A binder at this site on a bacterial polymerase nucleotidyl transferase domain-containing protein faces a mixed chemical problem. Aromatic and aliphatic side chains offer surface to bury, but they lie among charged groups that need partners if they are to give up their water. The binder is a 118-residue nanobody. All structures and outcomes here are computed, and none has been tested experimentally.

Target: MLTSGEILTFLRNNKLTLKNKYFVTEIGLFGSFARDEQNENSDIDFLVIFEPDTPDLYSVEKELKEYLKNHFNREVDISAKKWINPVFKPLILKEAVYA

Starting nanobody: QVQLQESGGGLVQPGGSLRLSCIASGRTSGLNVMGWFRQVPGKERTFVSGIGLYSGSTYYVNSVKGRFTISRDRAKNTVYLQMNSLKPEDTAVYYCAAVDIKSGIMYWGQGTQVTVSS

Structure prediction before any mutation:
């Protein structure tokens, strides 16, 4: 069964691709994989911080999602902190495990 | 779909204490953060305190630090706000809030009145 350790190892090994191709400055796990509560059908939940002024962010996010989905062969969700109420930002950042 | 229900509000004298509870029901496994906001009539809802449901990390607005303590009971899907040394300026309707990071949805309770008055 896929583990949070395996996912984090992949992210660390591919940091240059994530930064250069997908404009990622920070990426972490939240949800069931971060809590070791995942099963064989669990989606992988990523919390991502993109470089400021990333052009065409919606397309970049979609491409990143497909990249991760294709590697892990399961559904992936990408969450960027910008759409979440700023007062919760410090707490949200602490709910993820970062690569 | 998540429902939040607050309880524990009431009338108390300055310097007194109250304990608010917020029970989450429905599809709660996706919730990441819960917290409390308060609203005085005619003004916007303002943040009071929050807690990360899995990390246990807490955050408080400066005006309540040292007086209010937020905690959670994950098994009961419940968050508490212990309010000590209450002041008249703490008088407000207190709302529970919860965040699902995946969907970006912020859920709200219906509120509980706290009145601090001589």
């Amino acid at each position: 069964m896929l583990t949070s350790g395996e996912i984090l190892t992949f992210l660390r090994n591919n940091k240059l691709t994530l930064k250069n191709k997908y404009f990622v400055t920070e990426i972490g796990l939240f949800g069931s994989f971060a809590r070791d509560e995942q099963n064989e059908n669990s989606d992988i939940d990523f919390l991502v911080i993109f470089e400021p002024d990333t052009p065409d962010l919606y397309s970049v996010e979609k491409e990143l999602k497909e990249y991760l989905k294709n590697h892990f062969n399961r559904e992936v969700d990408i969450s960027a902190k910008k759409w979440i109420n700023p007062v919760f930002k410090p707490l949200i950042l602490k709910e993820a495990v970062y690569a | 779909q998540v429902q939040l229900q607050e309880s524990g509000g009431g009338l108390v004298q300055p310097g007194g204490s109250l304990r608010l509870s917020c029970i989450a029901s429905g599809r709660t496994s996706g919730l990441n953060v819960m917290g409390w906001f308060r609203q005085v009539p005619g003004k916007e809802r303002t943040f009071v305190s929050g807690i990360g449901l899995y990390s246990g990390s807490t955050y408080y607005v400066n005006s309540v630090k040292g007086r209010f303590t937020i905690s959670r009971d994950r098994a009961k899907n419940t968050v508490y706000l212990q309010m000590n040394s209450l002041k008249p300026e703490d008088t407000a309707v207190y709302y529970c809030a919860a965040v699902d990071i995946k969907s970006g949805i912020m859920y709200w309770g219906q509120g509980t009145q706290v009145t601090v008055s001589s």

Numbering runs sequentially along each chain, with no antibody scheme. Initially, the binder's V33, F37, F47, Y59 and V99 cover a helical hydrophobic patch formed by target V87, F88, L91 and I92. CDR2 hydrogen-bonds to target E95, while K102 in CDR3 forms salt bridges with target D43, D45 and D77. Every substitution is in the binder, and each variant is built on and compared with the reference, the best design so far.

## Variant 1: positions 33 and 54

V33I lengthens a CDR1 side chain resting on target F88, L91 and I92. Y54S removes a CDR2 ring that lies against target R35, at a position whose backbone bonds to target E95. The modelled interface is essentially unchanged, so the reference stays. I33 touches the same three residues, and S54 keeps the backbone bond while losing R35. The ring seems dispensable, unless the two effects cancel.

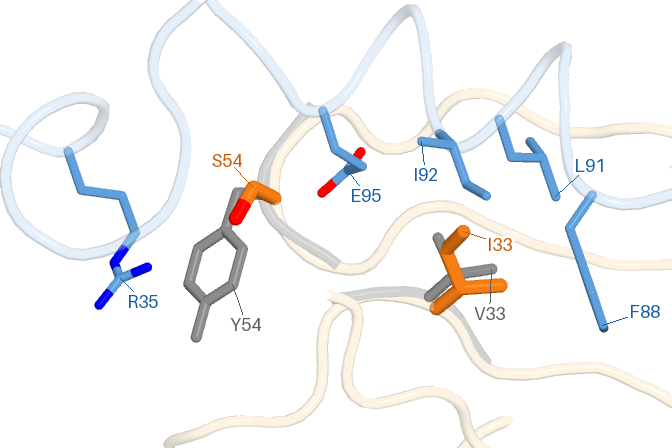
V33I and Y54S near target R35, F88, L91, I92 and E95, with old side chains gray, new ones orange and target residues blue. Dashes in these pictures mark polar contacts in a single prediction; the text counts only contacts that most of the models share.

## Variant 2: positions 59 and 104

Y59M replaces a CDR2 tyrosine that contacts target L91, and G104N adds a side chain where CDR3 only grazes target W83. The pair is computed to be favorable and enters the reference. M59 reaches target P90 as well as L91, and N104 settles against W83. Flexible methionine may follow the helix surface better than a rigid ring, although either substitution could supply the gain.

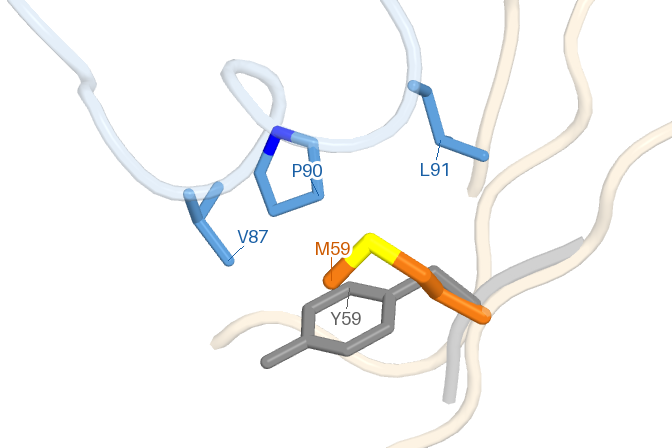
Y59M beside target V87, P90 and L91.

## Variant 3: positions 50 and 54

G50R puts arginine at a CDR2 glycine just within reach of target F88 and L91. Y54N replaces the tyrosine next to target R35 and E95. The variant is far inferior by the score, and the model cannot place it reliably. Since position 54 tolerated serine, I suspect the arginine, which would push a bulky charge into the hydrophobic patch.

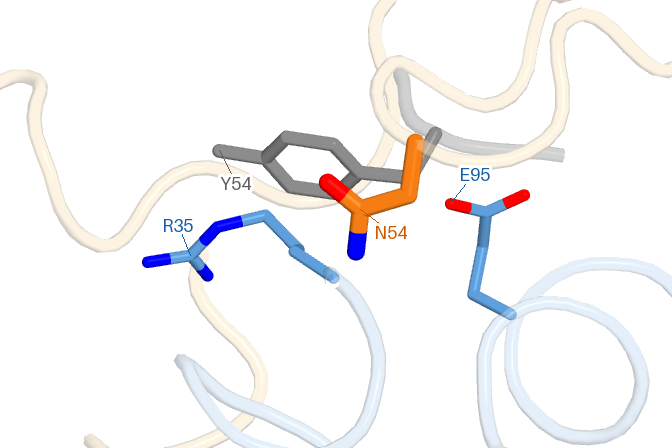
Y54N with target R35 and E95.

## Variant 4: positions 54 and 57

Y54W enlarges the ring on target R35, and S57F replaces a CDR2 serine that skims target L91 and K94. The pair is computed to be about neutral and is not kept. W54 preserves the tyrosine's contacts, while F57 lies against both L91 and K94. Extra aromatic contact here brings no evident benefit.

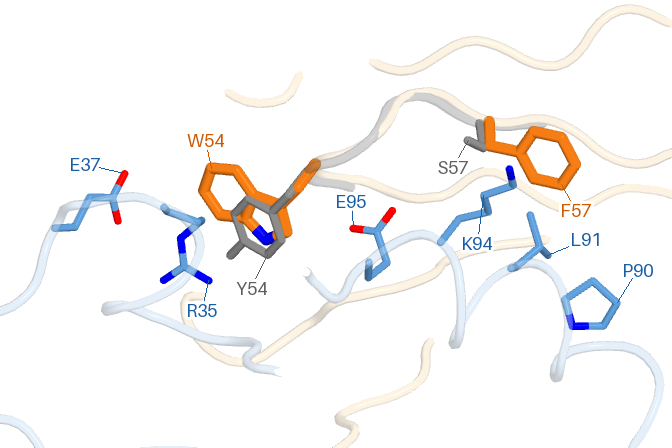
Y54W and S57F among target R35, E37, P90, L91, K94 and E95.

## Variant 5: positions 52 and 101

G52K adds lysine where CDR2 lightly meets target L91 and E95. I101V shortens a CDR3 residue touching target F30, W83 and I92. The modelled interface deteriorates severely, leaving no dependable pose to inspect. Lysine might seem a natural partner for E95, but there may be no room for it, and valine could also leave a hydrophobic gap.

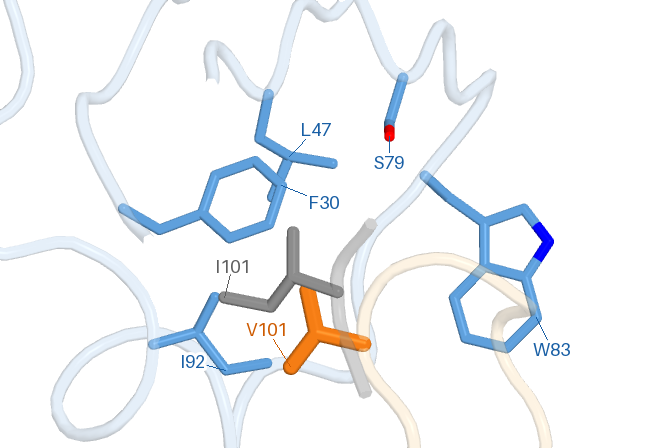
I101V amid target F30, L47, S79, W83 and I92.

## Variant 6: positions 52 and 54

G52M places an uncharged side chain at the same glycine, by target L91 and E95, and Y54D swaps the ring on target R35 for an acid. This combination is computed to be strongly unfavorable. Locally it looks attractive: M52 contacts L91, I92 and E95, D54 forms a salt bridge with R35, and the binder's S57 bonds to E95. However, the binder's V33 loses L91 and I92, and the backbone bonds from positions 53 and 54 to E95 disappear. Methionine probably wedges the loop away from its seat.

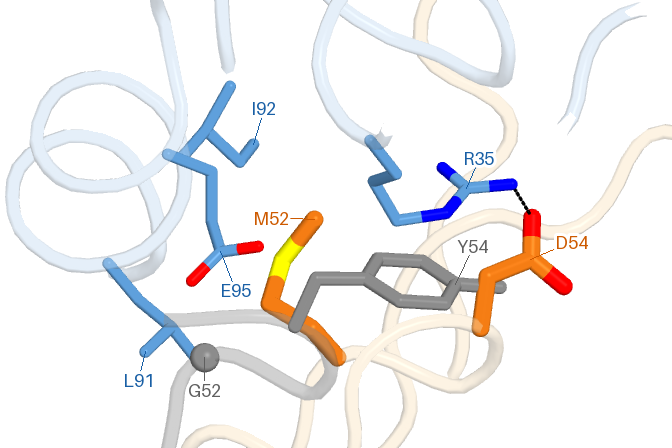
G52M and Y54D with target R35, L91, I92 and E95.

## Variant 7: positions 57 and 106

S57A removes a hydroxyl at the fringe of target L91 and K94. M106Q replaces a CDR3 methionine lying on target N85 and F88. The modelled interface improves, and both are carried forward. A57 rests on K94, while Q106 retains F88 and hydrogen-bonds to N85. An amide plausibly suits this border between polar and aromatic surface, though its share of the gain is unknown.

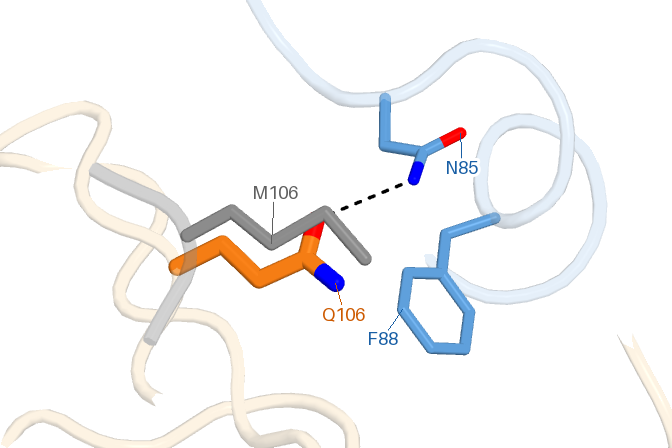
M106Q beside target N85 and F88.

## Variant 8: positions 50 and 51

G50L adds a hydrophobic side chain at the glycine near target F88 and L91, and I51E puts a charge on its neighbor, which hardly reaches L91. By the score, the result is inferior. L50 does contact target V87, F88 and L91, but the binder's V33 loses F88 and I92, and its A97 loses F88. Leucine seems to displace existing packing. E51 remains marginal to the interface and might disturb the nanobody's own fold.

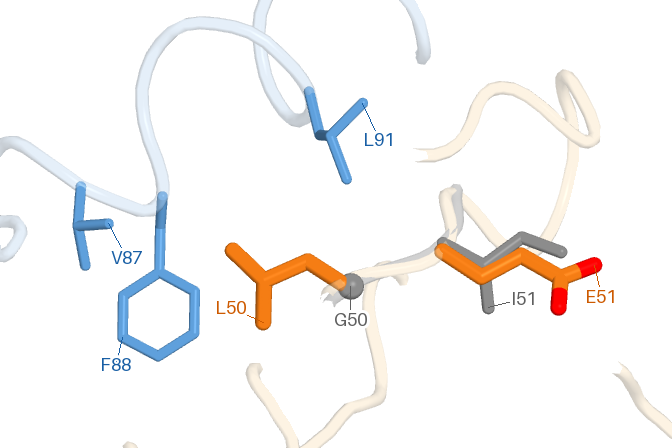
G50L and I51E facing target V87, F88 and L91.

## Variant 9: positions 59 and 104

M59Y and N104G restore the starting residues in place of those contacting target P90 and L91, and target W83, respectively. The reversal is computed to be unfavorable. Y59 touches only L91, G104 merely brushes target I84, and the binder's Q106 loses its bond to N85. This supports the earlier pair without separating its members.

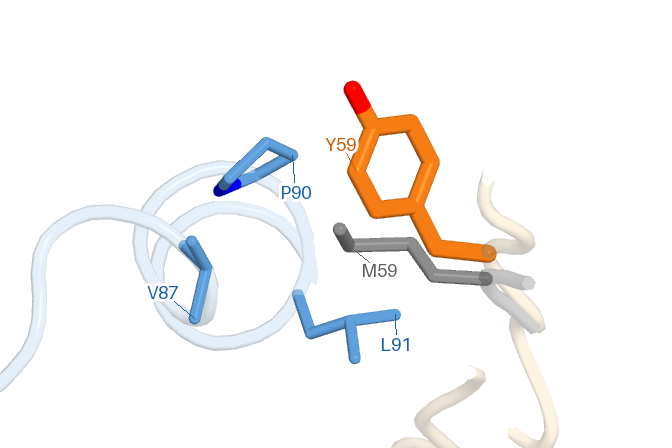
M59Y with target V87, P90 and L91.

## Variant 10: positions 32 and 104

N32F enlarges a CDR1 residue at the margin of target F30 and E95, while N104G again removes the side chain on target W83. The modelled interface deteriorates. F32 gains packing with target F30, G31 and E95, but G104 scarcely meets W83. The binder also loses the L53 backbone bond to E95, the S55 contact with K94 and the K102 salt bridge to D43. The ring may shift these polar anchors, and losing asparagine may add to the cost.

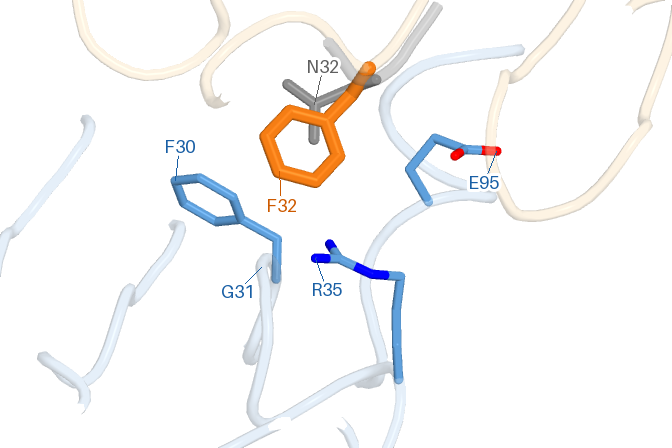
N32F near target F30, G31, R35 and E95.

## Variant 11: positions 52 and 57

G52D and A57D introduce two acids into CDR2, at the glycine near target L91 and E95 and the alanine on target K94. The design is markedly inferior by the score. Both aspartates only graze L91, and D57 makes no salt bridge with K94. The binder's L53 and Y54 lose their backbone bonds to E95, and V33 loses I92. Crowding at position 52 and repulsion from E95 could both contribute.

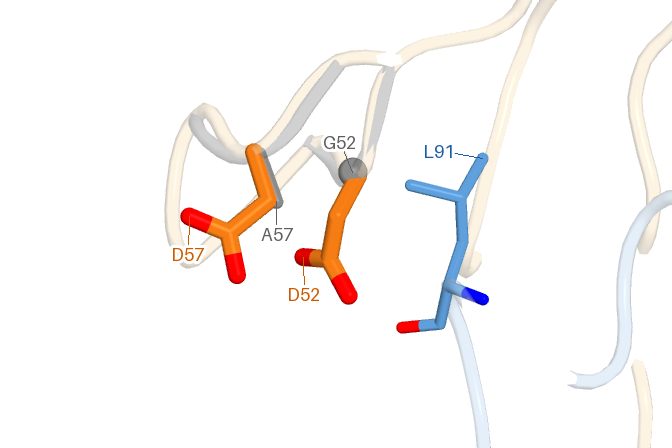
G52D and A57D near target L91, with the old binder laid onto the new pose.

## Variant 12: positions 52 and 101

G52R brings arginine to the glycine by target L91 and E95, and I101Y replaces the isoleucine on target F30 and I92. The pair is computed to be highly unfavorable, with no trustworthy binding geometry. Basic, acidic and hydrophobic replacements of G52 have all accompanied large losses. That suggests a lack of space, although each came with a second substitution.

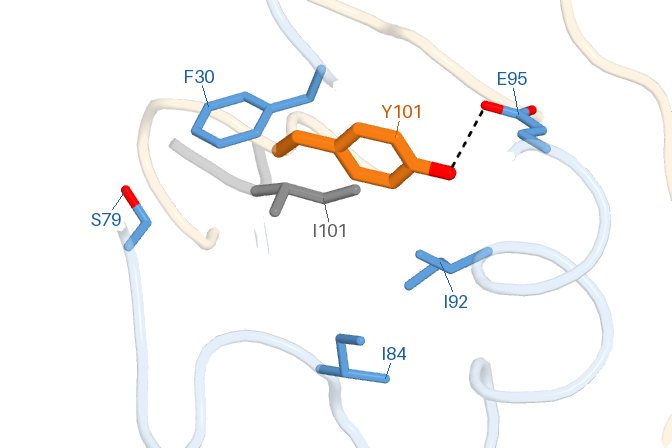
I101Y among target F30, S79, I84, I92 and E95.

## Variant 13: positions 35 and 54

G35Y adds a ring at a CDR1 glycine that just reaches target F88. Y54R replaces the tyrosine that lies on target R35 and bonds to the target's A34 backbone and to E95. The variant is superior by the score and becomes the reference.

The binder's Y35 packs against F88 and L91 and hydrogen-bonds to the F88 backbone. R54 lies along target A34, R35 and E95, keeping its backbone bond and gaining a bond to the backbone of E95. Some binder contacts go: V33 with F88, F47 with V87, and S55 with K94. This glycine apparently has room for a ring, and the new hydrogen bonds may outweigh the losses, but neither substitution is tested alone.

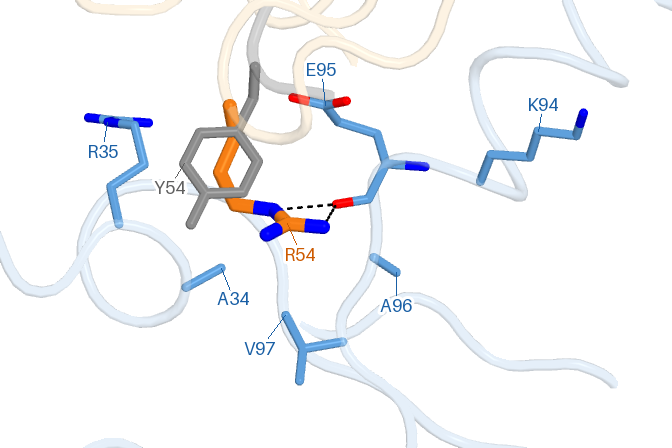
Y54R with target A34, R35, K94, E95, A96 and V97.

## Variant 14: positions 54 and 55

R54Y removes the arginine running along target A34, R35 and E95. S55R replaces a serine that bonds to E95 through both backbone and side chain. The modelled interface deteriorates sharply. Y54 keeps only R35 and its backbone bond. R55 contacts target E95 and V97 and makes backbone-mediated bonds with E95, while the binder's A57 and T58 engage target K94. Tyrosine served in earlier references, so the loss of serine's short hydroxyl bond is a plausible cause, alongside the loss of R54.

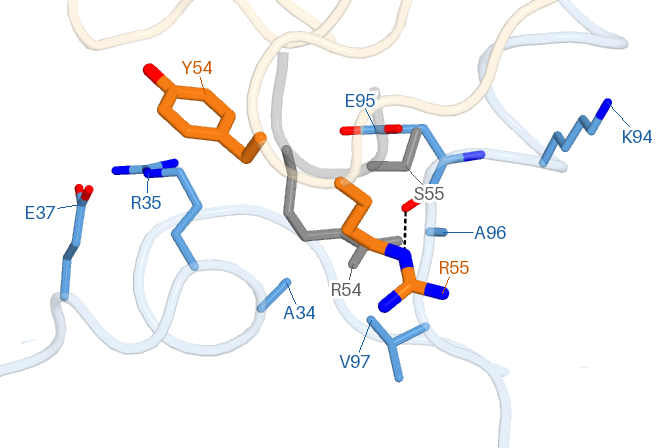
R54Y and S55R near target A34, R35, K94, E95 and V97.

## Variant 15: positions 35 and 101

Y35Q replaces the ring that contacts target F88 and L91, and I101M unbranches the side chain on target F30 and I92. The outcome is far inferior by the score. Q35 retains F88 packing but loses L91 and the hydrogen bond, whereas M101 keeps its partners and adds target L47. The binder's F47 gains target V87 and F88, and R54 bonds to the K94 backbone, but F37 loses V87 and Q106 loses F88. Removing the ring probably rearranges the central packing, though methionine may also fit less well.

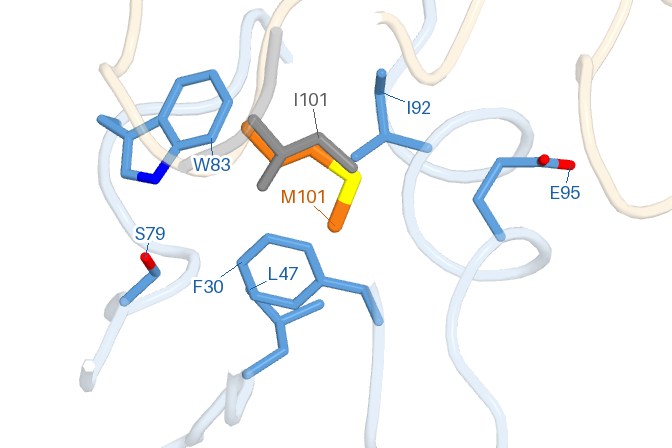
I101M amid target F30, L47, S79, W83, I92 and E95.

## Variant 16: positions 53 and 106

L53K changes a CDR2 residue whose backbone bonds to target E95, and Q106K changes the glutamine on target F88. Together they are computed to be very unfavorable. Both interactions persist, but K53 now sits against the like-charged target R35. The binder's Y35 loses L91 and K102 loses its packing on F30, while N32 gains target F30 and G31 and R54 bonds to the target's A96 backbone. Repulsion is a likely cause, particularly with R54 already nearby.

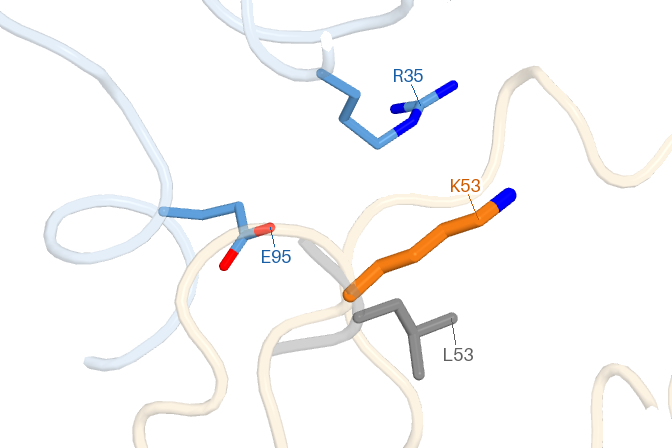
L53K beside target R35 and E95.

## The resulting design

Variant 13 is the best overall. It carries G35Y, Y54R, S57A, Y59M, G104N and M106Q, is far superior to the start by the score, and has a confidently predicted interface.

Final nanobody: QVQLQESGGGLVQPGGSLRLSCIASGRTSGLNVMYWFRQVPGKERTFVSGIGLRSGATMYVNSVKGRFTISRDRAKNTVYLQMNSLKPEDTAVYYCAAVDIKSNIQYWGQGTQVTVSS

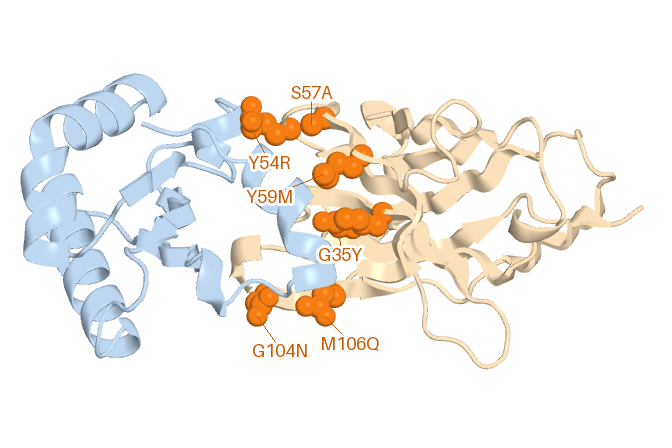
The final complex, with the target pale blue, the binder pale orange and side chains that differ from the start as orange spheres.

## What the predictions favor

The predictions favor close hydrophobic coverage of the target's helical patch from V87 to I92. The binder supplies aliphatic V33, M59 and V99 and aromatic Y35, F37 and W108, with Y35 also bonding to the target backbone. I101 bridges target F30 and I92, and no variant replacing it fares well. Q106 offers an uncharged polar group at the edge of F88. Alanine suffices at binder position 57, and N104 is less certainly useful, since its W83 contact is not evident in the final model.

Two polar anchors complete the site. Target E95 takes backbone bonds from binder positions 53 to 55 and a side-chain bond from S55. Position 54 accepts varied side chains, with arginine in the best design. Target D43 and D77 pair with the binder's K102, which was never varied.

Because substitutions came in pairs, the cautions are inferences: keep glycine at binder positions 50 and 52, avoid acids in CDR2 near target E95, and avoid lysine at position 53 beside target R35. Added contacts tend not to help when they cost the existing packing or the backbone bonds to E95.